Interviewer: The target is a TPM domain-containing protein from Chitinophagales, possibly just one domain of it.

Target sequence: MAIPQTFLSSEDRELIVYAIREAEKQSPGEIRVYFERHCKIDPMGRAVQLFDKLKMNATAERSGILIYVAYIDHVFAIIGDEGINAKVPANFWDETKTVMQDFFQKGKFREGLVEGINLSGGQLSKFFTSGKLDKNEISDDIVMGDE

Starting minibinder: MEERRIRLSNPEMEVEAVLRKDPRYGRYYYFLEPVRVRLPSGHSVNIVAVVRWQPDDGSFDAEYRVMLSDLREFAERFGFELEEL

Folding the sequences together gives this model.
Amino acid sequence: MAIPQTFLSSEDRELIVYAIREAEKQSPGEIRVYFERHCKIDPMGRAVQLFDKLKMNATAERSGILIYVAYIDHVFAIIGDEGINAKVPANFWDETKTVMQDFFQKGKFREGLVEGINLSGGQLSKFFTSGKLDKNEISDDIVMGDE
Amino acid sequence: MEERRIRLSNPEMEVEAVLRKDPRYGRYYYFLEPVRVRLPSGHSVNIVAVVRWQPDDGSFDAEYRVMLSDLREFAERFGFELEEL
């Protein structure tokens, strides 16, 4: 069995996907989650490797956002593409980081992901002009990394 | 507060980061976010958070920290050229 057993149920994944899709209605940001047991290399290198592997730089507005979690190794990372980075202030991610950390310390991974995504989605809407909502240009809202 | 600017580079990526010395654990440094990464395409992304958390064991800082010797060993092991700017 390659699917993580106890940390994200199928219901948890549905809630996370819903949160992603609601956040994406409000800005060009395309949020993806990569969730795995162990980070086998440096977490920064792993997150960049996955950003590339998932083709997250393939959005028309350079608007990909990766949330990477290695739950056994207790590490997470967030990567933003140029289209996001250029529009948001330097401290934009501080609250999202703190909220996710607080939940993850308690083993509450679905809660942390949902709250972090909802918070950042609401905050992103403030920095992007209204217009047509972007299409889902990156497949798979959440990827479970165990095979 | 002591800061060091570094570049890690290999054929797949170039990372520019600022490390700040930990005031409590003087052998350790932590990365100032964002950390800029340039890919071979010329494309840049930012690592805007890297957090290592501790489960319910009290006052540990959750930020990702390294000793410089560990960073040098990492660079050697994974084929990065490490330079201080």

Where is the site?

Designer: Along the target strand H74 to G80, which pairs with the binder's fifth strand. Target helices flank it, with M44 and V48 on one side and W93, K97 and F104 on the other. All structures and binding effects here are computed rather than measured.

Interviewer: The starting binder is our template. What does F31L+V37T+D56N do to it?

Designer: It is computed to be strongly unfavorable, with no reliable pose. In the template, F31 and V37 rest against target M44 and V48, while loop residue D56 grazes target Q105. Shrinking one hydrophobic side chain and making another polar may weaken that packing.

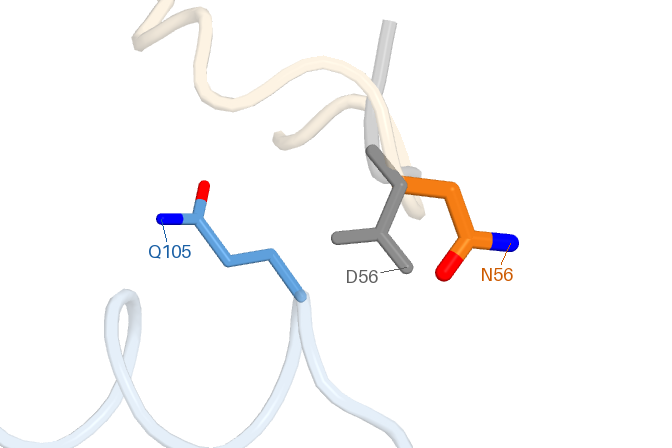
D56N near target Q105, with the old side chain gray, the new one orange and target residues blue. Here and below, any dashes link polar atoms that lie close in one sampled model; the description keeps to bonds found in a majority of the models.

Interviewer: And V15M+N46Y+V48E+R52H, all on strands?

Designer: This is computed to be favorable and becomes the template. M15 reaches target M44, Y46 adds packing against target E82, and H52 trades a hydrogen bond to target D73's backbone for contact with V75. E48 keeps valine's contacts. The added packing may outweigh losses elsewhere, including a salt bridge to target K97.

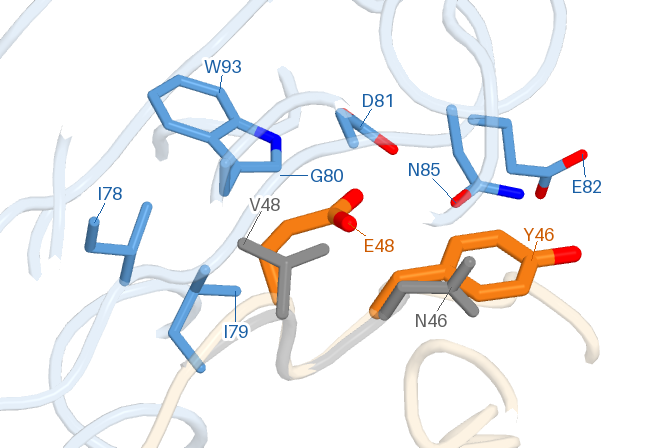
V48E and N46Y beside target I78, G80, E82, N85 and W93.

Interviewer: What about Y46E+W53F?

Designer: The pair is computed to be unfavorable. Position 46 loses target E82, and a glutamate could repel it. Phenylalanine at 53 keeps most of the packing, but misses target Y71 and lacks the ring NH that bonds to target F104's backbone.

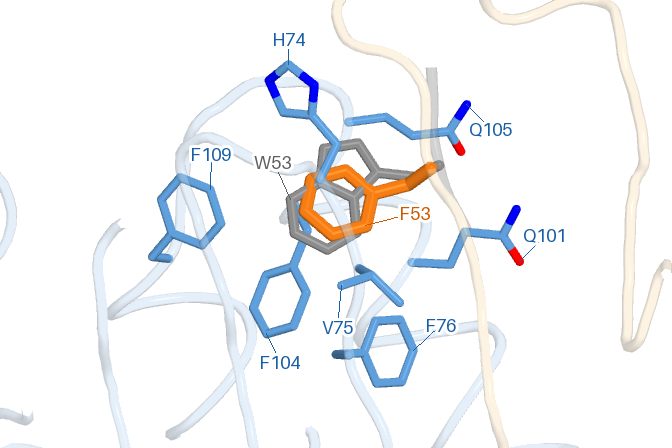
W53F among target H74, F76, F104, Q105 and F109.

Interviewer: How does V51E+P55I+F74R+F80L fare?

Designer: It is computed to be very unfavorable, and no dependable pose emerges. Template V51 lies against target F76, K97 and Q101, and helix residue F74 against target D42 and M44. Charging both hydrophobic positions may be costly, though the two loop substitutions could contribute.

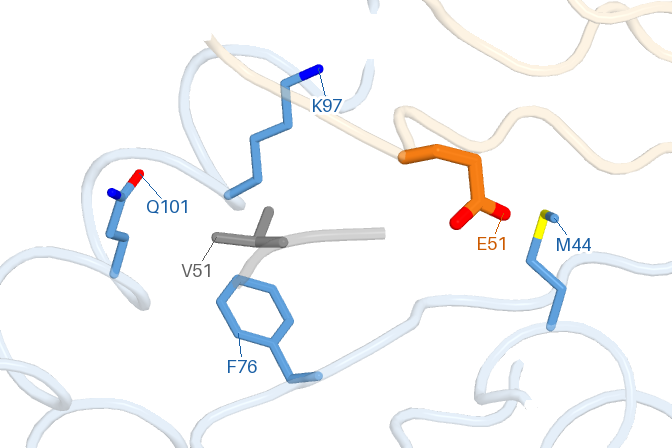
V51E near target M44, F76, K97 and Q101, with the variant laid onto the template's pose.

Interviewer: What comes of S44T+E48A, on the pairing strand?

Designer: The effect is computed to be neutral, so the template stays. Position 44's backbone hydrogen bond moves from target E82 to R62. Alanine keeps the backbone bond to target I78 and the contact with W93, suggesting that glutamate's charge adds little.

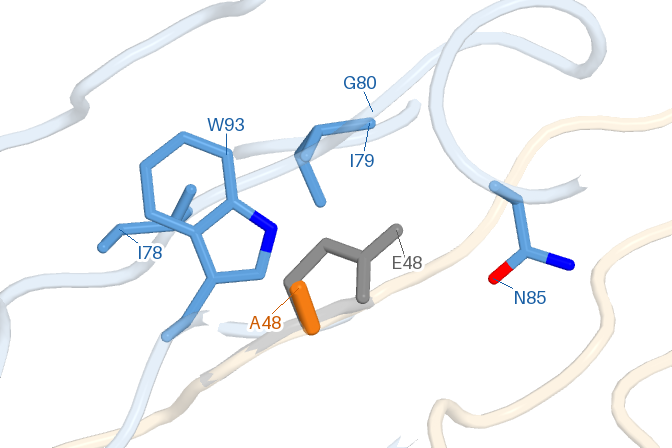
E48A beside target I78, N85 and W93.

Interviewer: And M13H+A49Y?

Designer: It too is computed to be neutral. Tyrosine adds packing on target W93 and D94 and a hydrogen bond to D94, but histidine gives up methionine's contacts with target G45 and V48. Gain and loss may cancel.

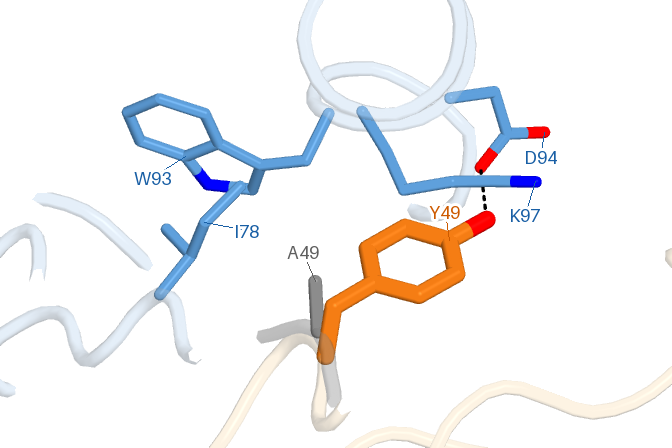
A49Y with target I78, W93, D94 and K97.

Interviewer: What happens with A49D+V51R?

Designer: That variant is computed to be strongly unfavorable. D49 forms a salt bridge with target K97 but stops packing on I78. R51 hydrogen-bonds to target Q101, yet brings positive charge close to K97. The pose shifts, and binder M15 leaves target M44. The new polar bonds apparently cannot compensate.

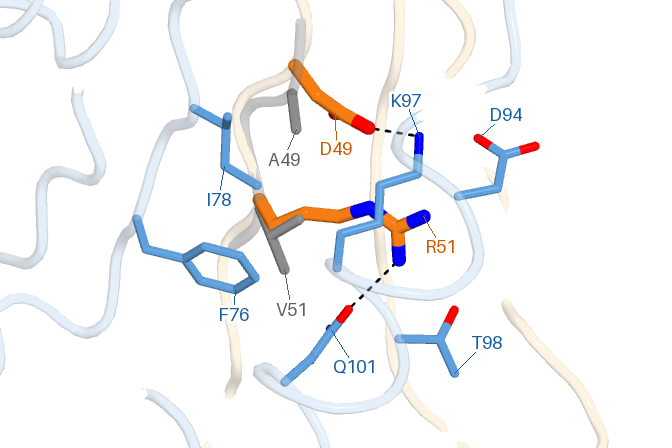
V51R and A49D near target F76, I78, K97 and Q101.

Interviewer: How about E48P+Q54D?

Designer: The change is computed to be neutral. Proline has no backbone NH, so the hydrogen bond to target I78 goes, although packing on I78 and W93 remains. Loop residue D54 gains a backbone hydrogen bond to target Q105, perhaps offsetting that.

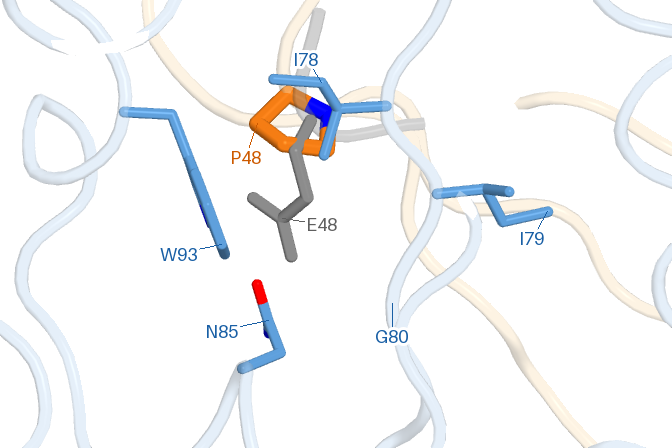
E48P beside target I78 and W93.

Interviewer: What of Y46Q+E48A+V50F+W53F?

Designer: Together they are computed to be very unfavorable. Again position 46 loses target E82, and position 53 loses target Y71 and the bond to F104. F50 extends from target M44 to P43 and V75, but touching more does not rescue the variant, and its bulk might crowd the interface.

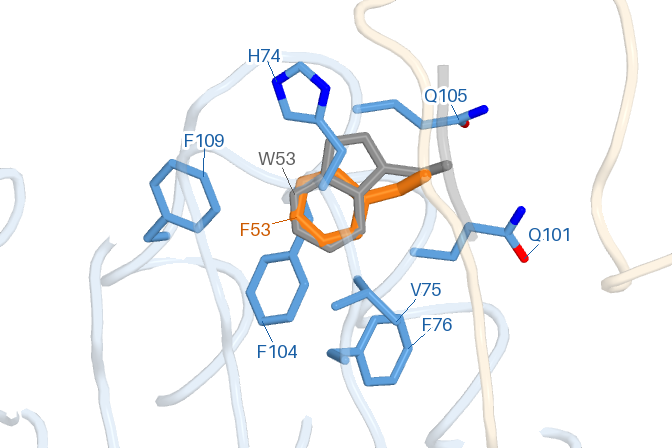
W53F surrounded by target H74, V75, F76, F104 and F109.

Interviewer: And D56L+S59G, in the loop after that strand?

Designer: This is computed to be neutral. Both positions give up hydrogen bonds to target Q105, which suggests those bonds are dispensable.

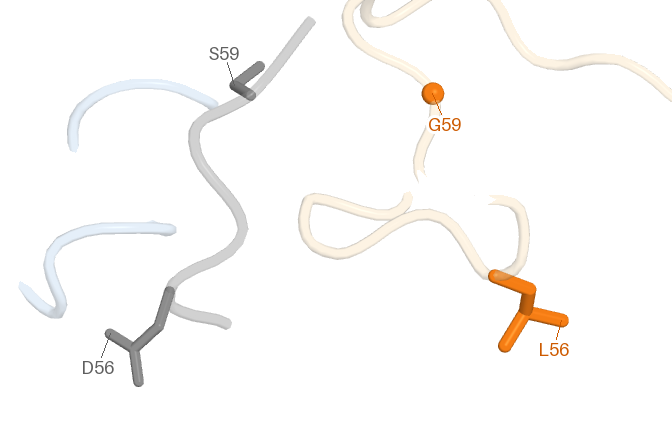
D56L and S59G, with the old binder laid onto the new pose and no target residue close enough to draw.

Interviewer: What does E48D+P55Q do?

Designer: It is computed to be strongly unfavorable. D48 bonds to target G80's backbone but stops packing on I78, and binder I47 loses target I79. Q55 still touches target H74. These modest changes explain the result poorly; aspartate's low strand propensity or a looser loop without proline might matter.

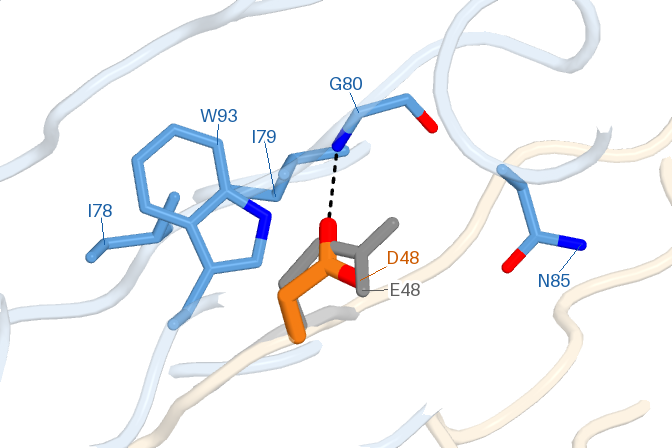
E48D near target I78, I79, G80 and W93.

Interviewer: How does V50L+F80Y compare?

Designer: This pair is computed to be favorable and is the new template. L50 keeps the contact with target M44. In a loop, F80 only brushes target D42, whereas Y80 packs against it and forms a hydrogen bond, as suits a hydroxyl meeting a carboxylate. Binder E12 also gains a bond to target Q49. Either substitution could be responsible.

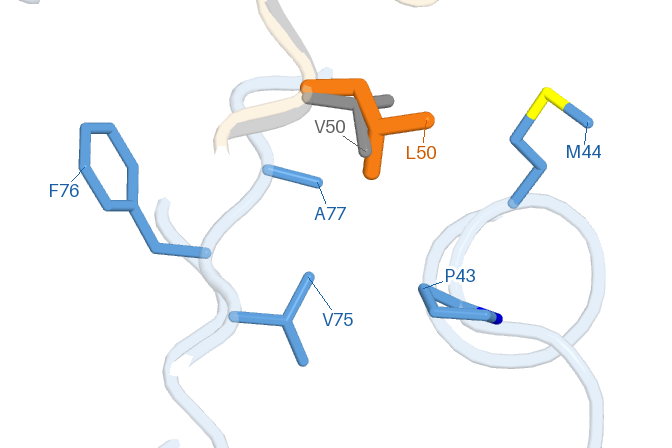
V50L among target P43, M44, V75, F76 and A77.

Interviewer: What about L39P+Y46D+H52N?

Designer: It is computed to be very unfavorable, leaving no trustworthy pose. Proline may disrupt the binder's fourth strand. Aspartate replaces the ring lying against target E82 with a like charge, and asparagine replaces the histidine touching target V75.

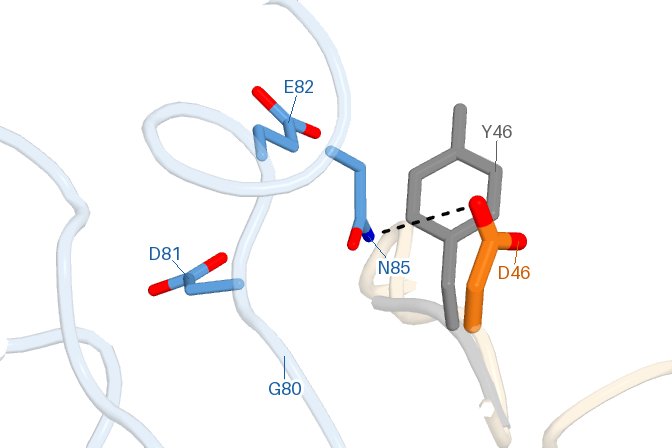
Y46D near target G80, D81, E82 and N85.

Interviewer: And M13S+E48P+F60Y+D61A?

Designer: The set is computed to be strongly unfavorable. S13 loses target G45 and V48, P48 loses the backbone bond to target I78, and the loop substitutions form nothing new. Earlier neutral variants absorb each loss separately, but here they coincide, with little to compensate.

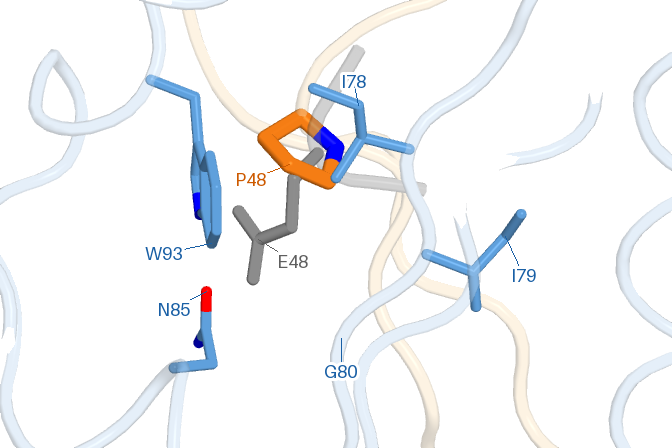
E48P against target I78 and W93.

Interviewer: What is the result for E48N+E63P?

Designer: It is computed to be neutral. N48 trades packing on target I78 for a hydrogen bond to N85, keeping its backbone pairing. P63 removes a loop salt bridge to target K97, which therefore seems inessential.

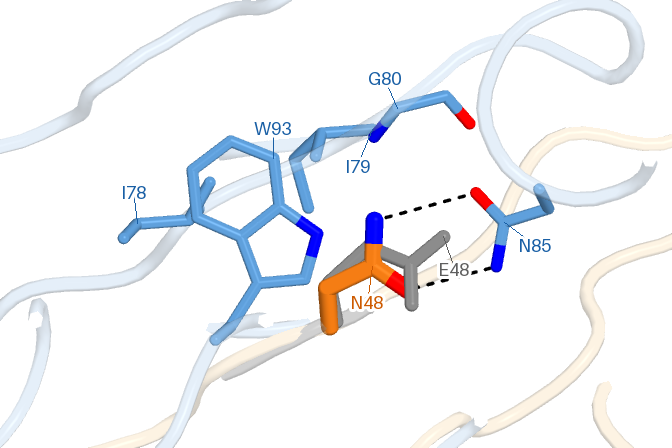
E48N with target I78, N85 and W93.

Interviewer: And S44T+Q54D+S69I?

Designer: This combination is computed to be favorable and becomes the template. T44's backbone bonds to target R62 instead of E82, and D54's to target Q105. I69 makes no lasting contact, but nearby binder R65 and M67 now touch target Q101 and P43. S44T and Q54D each appear in neutral variants, so I69 may help indirectly, though nothing isolates it.

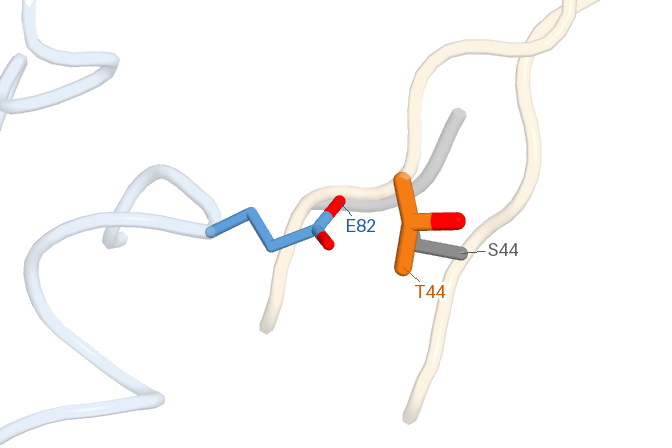
S44T beside target E82.

Interviewer: Which design is best overall?

Designer: That one, carrying V15M+S44T+N46Y+V48E+V50L+R52H+Q54D+S69I+F80Y. It is computed to be far more favorable than the start, with a confidently predicted interface.

Final sequence: MEERRIRLSNPEMEMEAVLRKDPRYGRYYYFLEPVRVRLPSGHTVYIEALVHWDPDDGSFDAEYRVMLIDLREFAERFGYELEEL

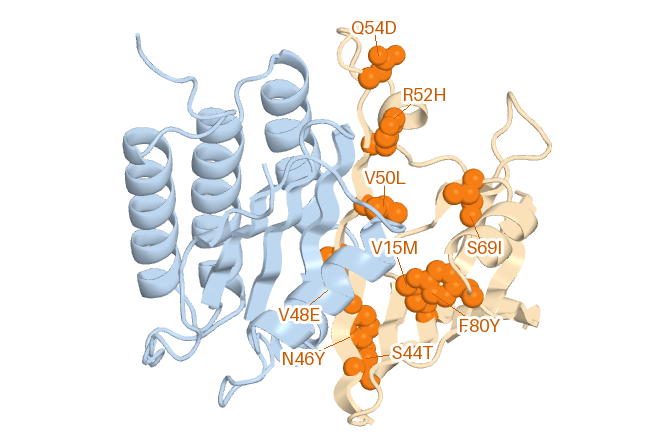
The final complex, with the target pale blue, the binder pale orange and side chains that differ from the start as orange spheres.

Interviewer: So what does this target want from a binder?

Designer: The predictions favor a strand, binder positions 46 to 53, paired with target G80, I78, F76 and H74. On it they favor tyrosine at 46 against target E82 and N85, valine at 51 against target F76, and tryptophan at 53 among target F76, F104 and F109. Around target M44 and V48, they favor hydrophobic side chains such as binder M13, M15, F31, I47 and L50, with Y80 bonding to target D42. Position 48 is fairly tolerant, and several loop contacts with target Q105 and K97 seem expendable.

Since substitutions come in groups, the cautions are inferences: avoid charge at 51, acids at 46, phenylalanine at 53, aspartate at 48, and giving up packing and backbone pairing at once.